Scientist: The target is a BON domain-containing protein from the Terrabacteria group: MNTRPSQQPPGHYELRIEGHLSEHWSTWFDGLTLTHADDGTTILRGPVTDQAQLHGLIARIRDLGATLLSVNVSDADS

The starting antibody Fv, numbered sequentially along each chain, is: VH: QITLKESGPTLVKPTQTLTLTCTVSGFSLDDIVLHWIRQPPGKALEWLGVIRPVLGNAYNAAFMSRLTITKDNSKNQVVLTMNNMDPVDTATYYCARRSSYNYDGDYWGQGTLVTVSS VL: DIQMTQSPSSLSASVGDRVTITCKASQDILFELAWYQQKPGKAPKLLIYDASNRATGVPDRFSGSGYGTDFTFTISSLQPEDIATYFCQQFIRNPNTFGQGTKLEIK

Structure prediction before any mutation:
Amino acid sequence: MNTRPSQQPPGHYELRIEGHLSEHWSTWFDGLTLTHADDGTTILRGPVTDQAQLHGLIARIRDLGATLLSVNVSDADS
Amino acid sequence: QITLKESGPTLVKPTQTLTLTCTVSGFSLDDIVLHWIRQPPGKALEWLGVIRPVLGNAYNAAFMSRLTITKDNSKNQVVLTMNNMDPVDTATYYCARRSSYNYDGDYWGQGTLVTVSS
Amino acid sequence: DIQMTQSPSSLSASVGDRVTITCKASQDILFELAWYQQKPGKAPKLLIYDASNRATGVPDRFSGSGYGTDFTFTISSLQPEDIATYFCQQFIRNPNTFGQGTKLEIK
């Protein structure tokens, strides 16, 4: 159970992973927007409605064998 | 349905190159995310690396100068190559496909003991 | 690398006892922790994933809890077949490091 106040769904989330993952994967991640950063990481951004969705997104990252670097509540995308 | 089986030499001399294969059944090699993990006798498990179709391979920094993971689609195998073996590399070597929250548990091979000695 | 510190390193308990094992991560790993059982000569078997979820077919006596850095694994009523070494492993970051293990023996 997630008890960290700043990271409880629902909300707008940023999930940062190691490596490059092209925007084609957006559908796989519930439509989250994927941005490749200059440091070689990928940031997944978008709305997350509940704890089950958050856990499912993190599990999908793990299923790719990726390293999850951070999970944060973000401001709305611009 | 998914099975993994490690095979290769059980005895390797110091400085030689170890080649181990993991034969995969019931899962496509094009999609496989497969880890190599070893366990020295009486010690903790050590993660060696992972072959990944999307993100490319990743290796434990402690081993990456001498470790390569590849696949051979014609034999349905994932291959571990480890150069310059030393007696401290004596361990049981496992290949594993990790649990997804959509699957029943993990899939591990039975392991193969590799002894490095003169 | 994230270090996983497990305690105790060994313990001995009687059938029916409640057994508790802890695992501490050197960095925040959220819920990305699994518990494994390993019997002599066998590959590890997944018992608990995502800190608290039992894998399919795992008896109700096995449970896990925790978030962040401090995690607990519990066997509510120890059975003879539970003789094994138990490991935690974090999955948030490569290398996916393991605890050193807890050897469980039955009196």
């Amino acid at each position: 159970m997630n008890t960290r106040p700043s990271q409880q769904p629902p909300g707008h989330y940023e999930l940062r992973i190691e490596g490059h993952l092209s925007e084609h994967w957006s559908t796989w991640f519930d439509g989250l927007t994927l941005t490749h950063a200059d440091d070689g990481t990928t940031i997944l951004r978008g709305p997350v409605t509940d704890q089950a969705q958050l856990h499912g997104l993190i599990a999908r990252i793990r299923d790719l064998g990726a390293t999850l670097l951070s999970v944060n509540v973000s401001d709305a995308d611009s | 349905q998914i099975t993994l089986k490690e095979s290769g030499p059980t005895l390797v001399k110091p400085t030689q190159t170890l080649t181990l294969t993991c034969t995969v059944s019931g899962f496509s090699l094009d999609d496989i995310v497969l880890h190599w993990i070893r366990q020295p006798p009486g010690k903790a498990l050590e993660w060696l690396g992972v072959i990944r179709p999307v993100l490319g391979n990743a290796y434990n920094a402690a081993f990456m100068s001498r470790l390569t993971i590849t696949k051979d689609n014609s034999k349905n195998q994932v291959v571990l190559t480890m150069n310059n073996m030393d007696p401290v590399d004596t361990a049981t070597y496992y290949c594993a496909r990790r649990s997804s929250y959509n699957y029943d548990g993990d899939y591990w091979g039975q392991g193969t003991l590799v002894t490095v000695s003169s | 690398d994230i270090q996983m510190t497990q305690s105790p390193s060994s313990l001995s308990a009687s059938v029916g006892d409640r057994v508790t094992i802890t695992c501490k991560a050197s960095q925040d790993i959220l819920f990305e922790l699994a518990w494994y059982q390993q019997k002599p000569g066998k590959a590890p078997k997944l018992l608990i994933y995502d800190a608290s979820n039992r894998a399919t077919g795992v008896p109700d006596r096995f449970s896990g809890s925790g978030y962040g850095t401090d995690f607990t694994f519990t066997i509510s009523s120890l059975q003879p077949e539970d003789i094994a070494t138990y490991f935690c492993q974090q999955f948030i970051r490569n290398p996916n490091t393991f605890g050193q293990g807890t050897k469980l023996e039955i009196k």

Colleague: Every structure and outcome here comes from a computer prediction of the interface, and none is measured.

Scientist: Take L:F31N, in the light chain's CDR-L1, where the phenylalanine rests against the target's His55 and Ile58. Which is predicted to bind more strongly, this mutant or the parent sequence?

Colleague: The parent sequence. The mutant cannot be placed reliably on the target. A small, polar asparagine probably cannot cover that helix surface as the ring does.

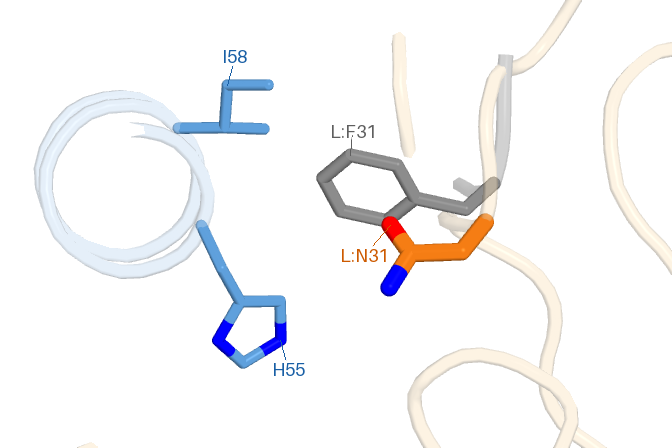
L:F31N beside target His55 and Ile58, with the old side chain gray, the new one orange and target residues blue. Throughout, dashed lines are the polar contacts of just the one model drawn; the text follows the consensus of the predictions, so the two can differ.

Scientist: In the heavy chain, H:Leu55 of CDR-H2 touches target Leu21 and Ala66. Is H:L55W expected to make a weaker binder?

Colleague: Yes, the prediction is weaker. No dependable binding arrangement emerges, so it is only an inference that tryptophan is too bulky here.

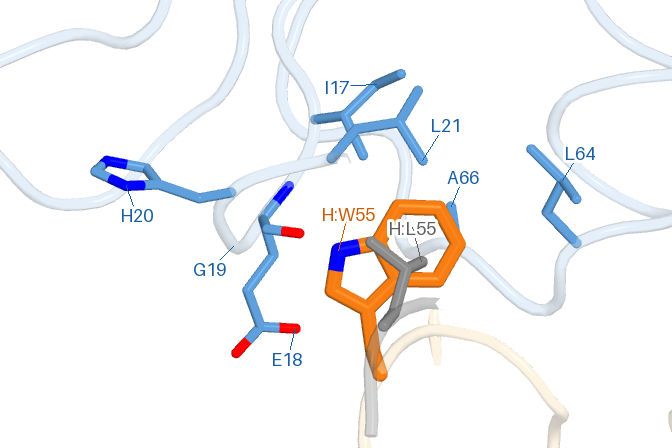
H:L55W with target residues including Leu21, Leu64 and Ala66.

Scientist: H:Arg98, in CDR-H3, has no consistent contact with the target. Does H:R98F strengthen or weaken the modelled complex?

Colleague: It strengthens it in the prediction, and joins the parent sequence. The phenylalanine only grazes target Asp63, but the H:Ser100 backbone gains a hydrogen bond to that residue, while H:Val54 leaves target Leu64. The benefit may be indirect, through the shape of the loop.

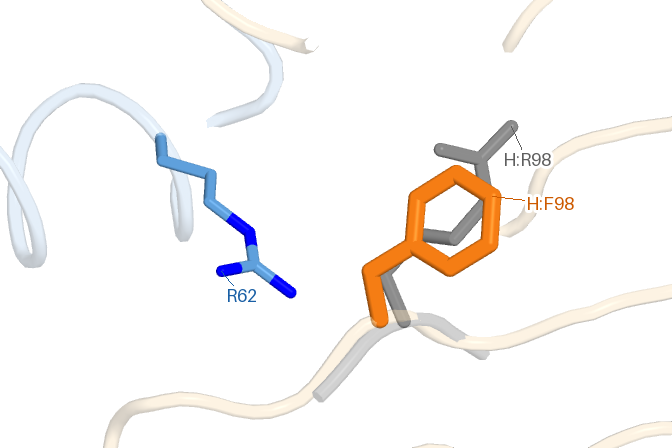
H:R98F shown with target Arg62.

Scientist: H:Arg52, in CDR-H2, lies against target Gly65 and hydrogen-bonds to its backbone. How does H:R52Y rank against the parent sequence?

Colleague: The parent sequence is predicted to bind more strongly. Tyrosine touches target Leu64 and Gly65 but lacks that hydrogen bond. H:Val33 also comes off Leu64, and the backbone bonds from H:Ser100 to target Asp63 and L:Ile92 to target Leu68 disappear. A rigid ring seems to unsettle a fit that flexible arginine supports.

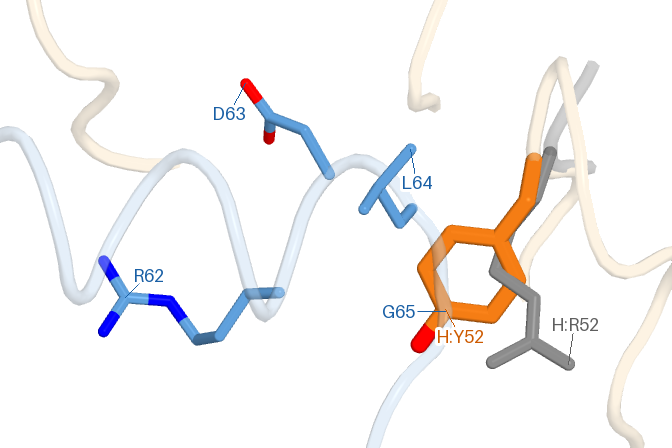
H:R52Y near target Arg62 through Gly65, with the old binder laid onto the new pose.

Scientist: H:Tyr101, in CDR-H3, contacts target Trp28. Would H:Y101M weaken predicted binding?

Colleague: No, it comes out about equivalent, and tyrosine stays. Methionine meets target Gly56 and Ala59 instead, and H:Val54 regains target Leu64. One nonpolar contact apparently substitutes for another.

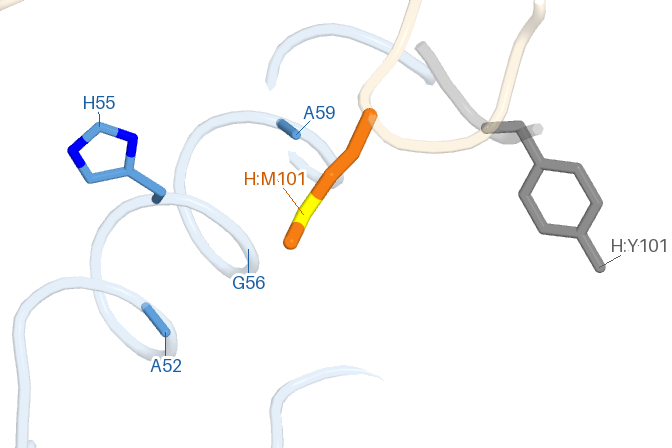
H:Y101M near target Ala52, His55, Gly56 and Ala59, with the old binder laid onto the new pose.

Scientist: L:Asn94, in CDR-L3, hydrogen-bonds to the target's Gly65 backbone, and to Thr67 through both its own backbone and its side chain. Does L:N94Y strengthen or weaken the computed complex?

Colleague: It does neither, so asparagine stays. Tyrosine keeps the Gly65 bond and leans on that residue, but gives up Thr67. The H:Ser100 and L:Ile92 backbone bonds also go, while H:Val33 picks up target Gly65 and H:Val54 target Leu21. Added packing may offset the lost hydrogen bonds.

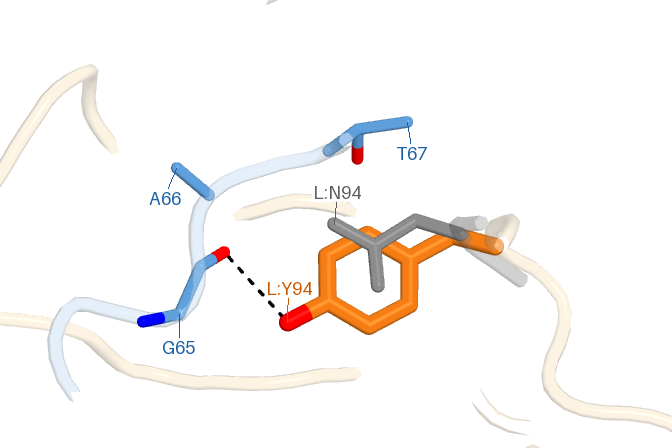
L:N94Y beside target Gly65, Ala66 and Thr67.

Scientist: H:Asp106, in CDR-H3, makes no lasting target contact. Rank H:D106R against the parent sequence.

Colleague: Their predicted binding looks equivalent, and the mutation is not kept. The new arginine sits near target Arg62, positive beside positive. Since reversing the charge changes so little, charge alone probably doesn't govern this position.

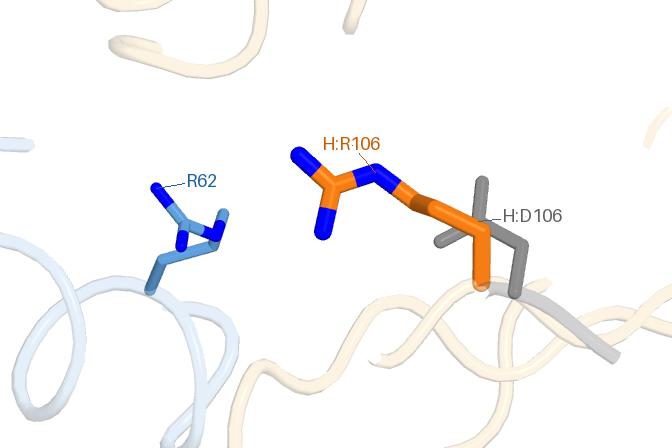
H:D106R shown with target Arg62.

Scientist: Would H:D106Y, replacing that same unengaged aspartate, make a weaker binder in the model?

Colleague: It is predicted to be stronger, in fact, so the parent sequence now carries H:R98F and H:D106Y. Tyrosine just brushes target Arg62, and L:Arg93 loses its packing against target Leu69. An aromatic ring can be a good neighbour for arginine, though so light a contact hardly explains the gain.

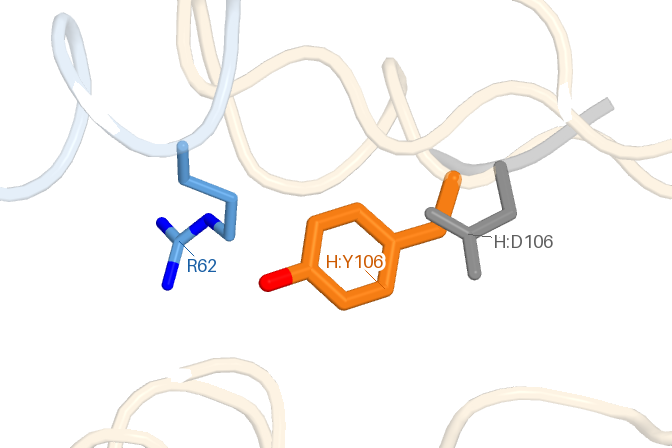
H:D106Y shown with target Arg62.

Scientist: H:Ser99, in the same loop, only skims target Asp63. Does H:S99G strengthen or weaken the predicted complex?

Colleague: It weakens it, by the prediction. Glycine still skims Asp63, H:Arg97 gains a salt bridge to it, and H:Tyr103 reaches target Ala59. However, H:Ser100 loses its hydrogen bonds to Asp63, and L:Tyr67 leaves target Arg4. Glycine's flexibility may let the loop settle less favorably.

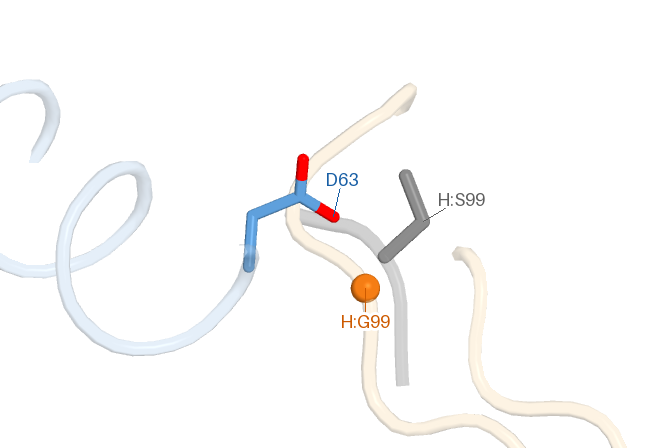
H:S99G shown with target Asp63.

Scientist: H:Y106Q replaces the tyrosine that brushes target Arg62. Which is expected to bind more strongly, mutant or parent sequence?

Colleague: The parent sequence. Glutamine finds no regular partner on the target, and H:Ser100 loses a hydrogen bond to target Asp63, although L:Arg93 gains one to the target's Leu68 backbone and touches Leu69. A neutral polar side chain apparently cannot stand in for the ring.

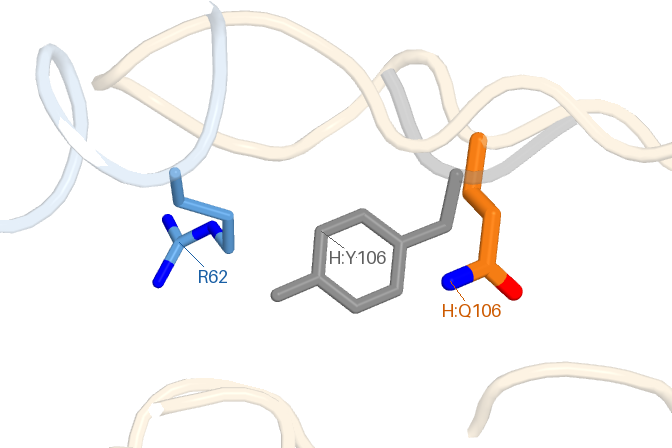
H:Y106Q shown with target Arg62.

Scientist: H:Ser100 itself hydrogen-bonds to target Arg62 and Asp63, the latter also through its backbone. Does H:S100P make a weaker binder in the prediction?

Colleague: Yes, it is computed to be weaker. Proline sits against target Ala59, Arg62 and Asp63, and H:Val54 gains target Leu21. But proline has neither a hydroxyl nor a backbone NH, and packing probably cannot repay the lost bonds to these charged residues.

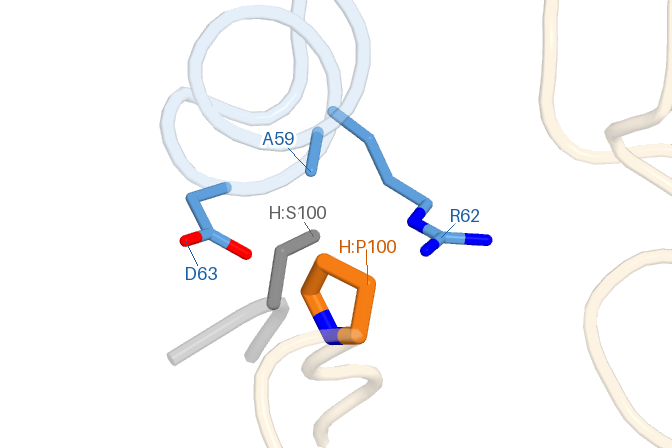
H:S100P beside target Ala59, Arg62 and Asp63.

Scientist: L:Asn94 now bonds to the target's Gly65 backbone and, through its own backbone, to Thr67. Does L:N94R strengthen or weaken the modelled complex?

Colleague: It is predicted to weaken it greatly. Yet arginine forms a salt bridge with target Glu18 and hydrogen-bonds to both Gly65 and Thr67. The bond from its own backbone is missing, but the equivalent-ranking tyrosine mutant lacks that too, so the contacts don't explain the drop.

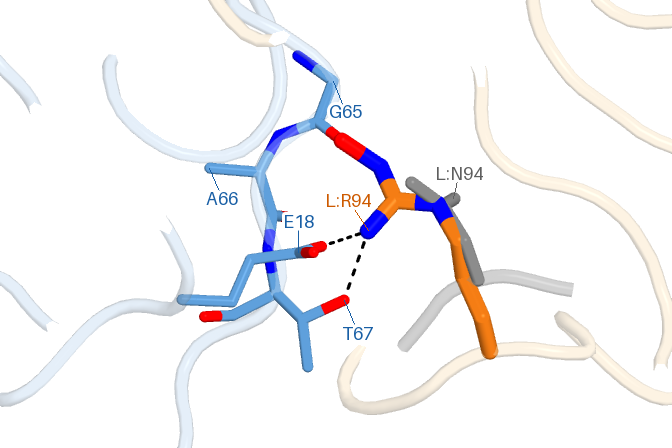
L:N94R with target Glu18, Gly65, Ala66 and Thr67.

Scientist: L:Glu32, in CDR-L1, lies against target Ile58 and Arg62 and forms a salt bridge with the latter. Where does L:E32W rank against the parent sequence?

Colleague: The parent sequence is predicted to bind far more strongly. Tryptophan touches both residues and adds target Leu68, but the salt bridge is gone. Putting a large ring beside Arg62 while removing a countercharge is probably costly.

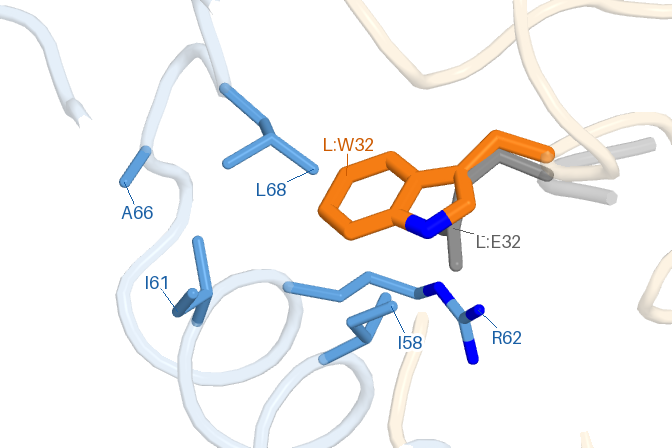
L:E32W with target residues including Ile58, Arg62 and Leu68.

Scientist: In the current parent sequence, H:Leu55 touches just target Ala66. Is H:L55W expected to weaken binding in this setting?

Colleague: Yes, the predicted loss is large. Tryptophan reaches target Ile17, Leu21, Leu64, Gly65 and Ala66, and bonds to the His20 backbone, but the binder shifts. Although H:Val33 gains Gly65, the light chain loses its hydrogen bonds from L:Ile92 to target Leu68 and L:Asn94 to Gly65, and L:Tyr67 leaves target Arg4. Making room for the ring seems to pull the light chain out of place.

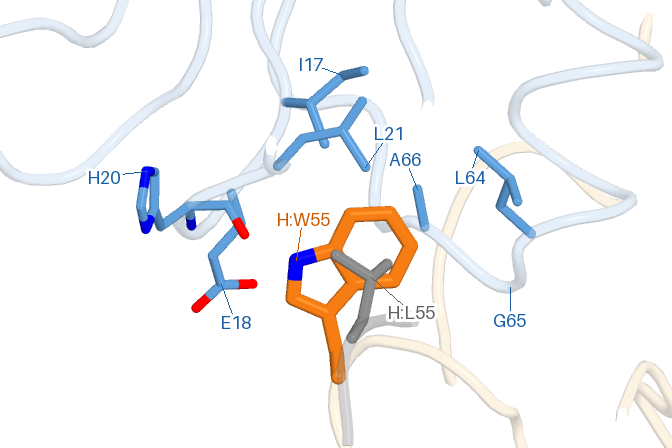
H:L55W with target residues including Ile17, His20, Leu21 and Ala66.

Scientist: L:Asp50, in CDR-L2, also forms a salt bridge with target Arg62. Does L:D50Y strengthen or weaken the computed complex?

Colleague: It weakens it severely in the prediction, leaving no trustworthy arrangement to inspect. Tyrosine is bulky and uncharged, so the likely cause is again depriving Arg62 of an acidic partner.

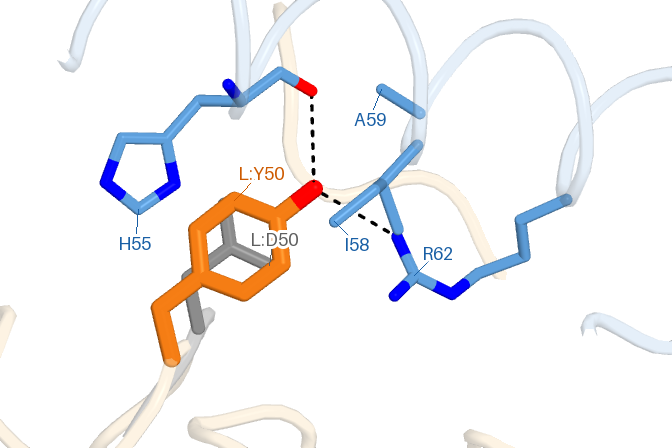
L:D50Y with target His55, Ile58, Ala59 and Arg62.

Scientist: H:Val33, in CDR-H1, rests on target Leu64. Rank H:V33N against the parent sequence.

Colleague: The parent sequence has much stronger predicted binding. Asparagine bonds to the target's Asp63 backbone and H:Leu55 takes over Leu64, but L:Asn94 loses its bonds to target Gly65 and Thr67. A polar group likely suits this greasy spot poorly and disturbs the neighbouring contacts.

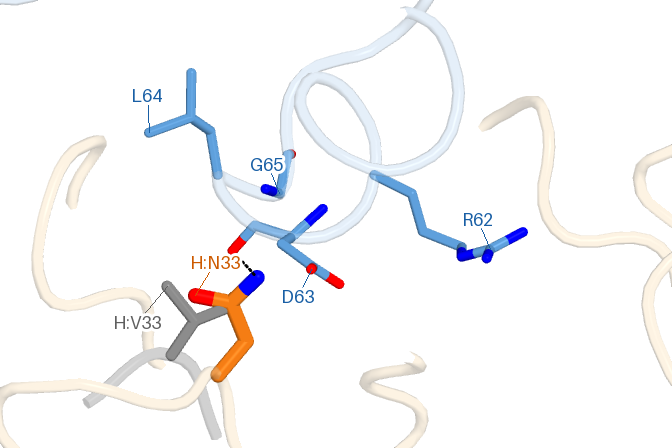
H:V33N beside target Arg62, Asp63, Leu64 and Gly65.

Scientist: H:Y106E puts an acid where tyrosine lightly touches target Arg62. Would that make a weaker binder in the model?

Colleague: Yes, it is predicted to be weaker. Glutamate makes no stable target contact, despite its opposite charge. H:Leu55 gains target Leu64 and H:Tyr101 gains target Gly56 and Ala59, but the H:Ser100 backbone bond to target Asp63 goes. Tyrosine's shape seems to matter more here than charge.

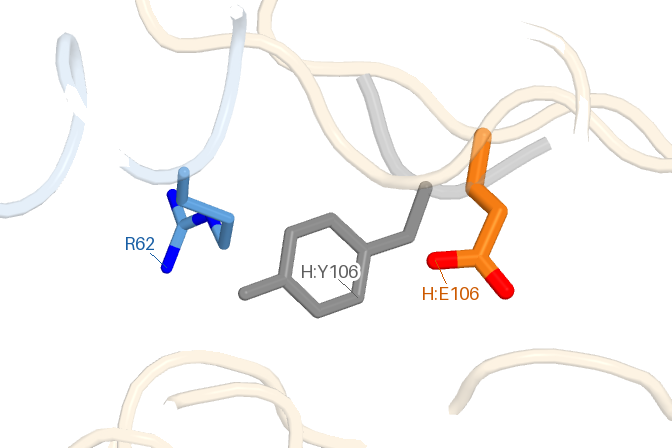
H:Y106E shown with target Arg62.

Scientist: L:E32D shortens the glutamate that touches target Ile58 and both touches and pairs with Arg62. Does it strengthen or weaken the modelled complex?

Colleague: It is predicted to strengthen it, and is carried forward. Aspartate keeps the salt bridge and the Ile58 contact, though it no longer packs against Arg62. L:Phe31 gains target Leu54, and H:Tyr101 gains target Gly56 and Ala59. The shorter acid may let both loops settle closer to the helix while preserving the charge pair.

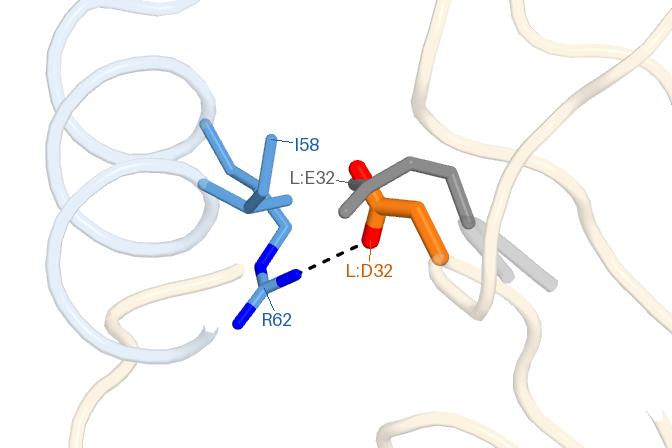
L:E32D beside target Ile58 and Arg62.

Scientist: Which design ranks best overall?

Colleague: The one combining H:R98F, H:D106Y and L:E32D. Its predicted binding is far better than the starting design's, with moderate confidence in the modelled interface. Its sequence is: VH: QITLKESGPTLVKPTQTLTLTCTVSGFSLDDIVLHWIRQPPGKALEWLGVIRPVLGNAYNAAFMSRLTITKDNSKNQVVLTMNNMDPVDTATYYCARFSSYNYDGYYWGQGTLVTVSS VL: DIQMTQSPSSLSASVGDRVTITCKASQDILFDLAWYQQKPGKAPKLLIYDASNRATGVPDRFSGSGYGTDFTFTISSLQPEDIATYFCQQFIRNPNTFGQGTKLEIK

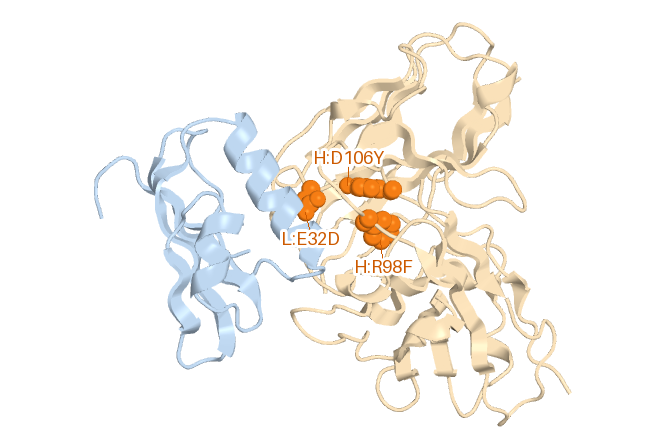
The whole final complex, with the target pale blue, the binder pale orange and the side chains that differ from the start as orange spheres.

Scientist: What does this target want from a binder?

Colleague: The predictions favor surrounding target Arg62 with acids and rings: aspartates at L:32 and L:50, L:Phe91 packed against it, and H:Tyr106, which hydrogen-bonds to it in the final model. They favor nonpolar cover nearby, with L:Phe31 on target Leu54, His55 and Ile58, H:Val33 on Leu64, and the moderately sized H:Leu55 on Leu21 and Ala66.

The target loop from Gly65 to Leu68 appears to want hydrogen bonds, supplied by L:Asn94, the L:Ile92 backbone and H:Arg52, which also pairs with target Glu18. In CDR-H3, the predictions prefer H:Phe98, H:Ser99 and H:Ser100, perhaps for loop shape, since none is a main contact in the final model.

They disfavor large aromatics replacing L:32, L:50, H:52 or H:55, asparagine at L:31 or H:33, arginine at L:94, glycine at H:99, proline at H:100, and glutamine or glutamate in place of H:Tyr106. Extra contacts tend not to improve predicted binding when they cost the existing salt bridges or hydrogen bonds.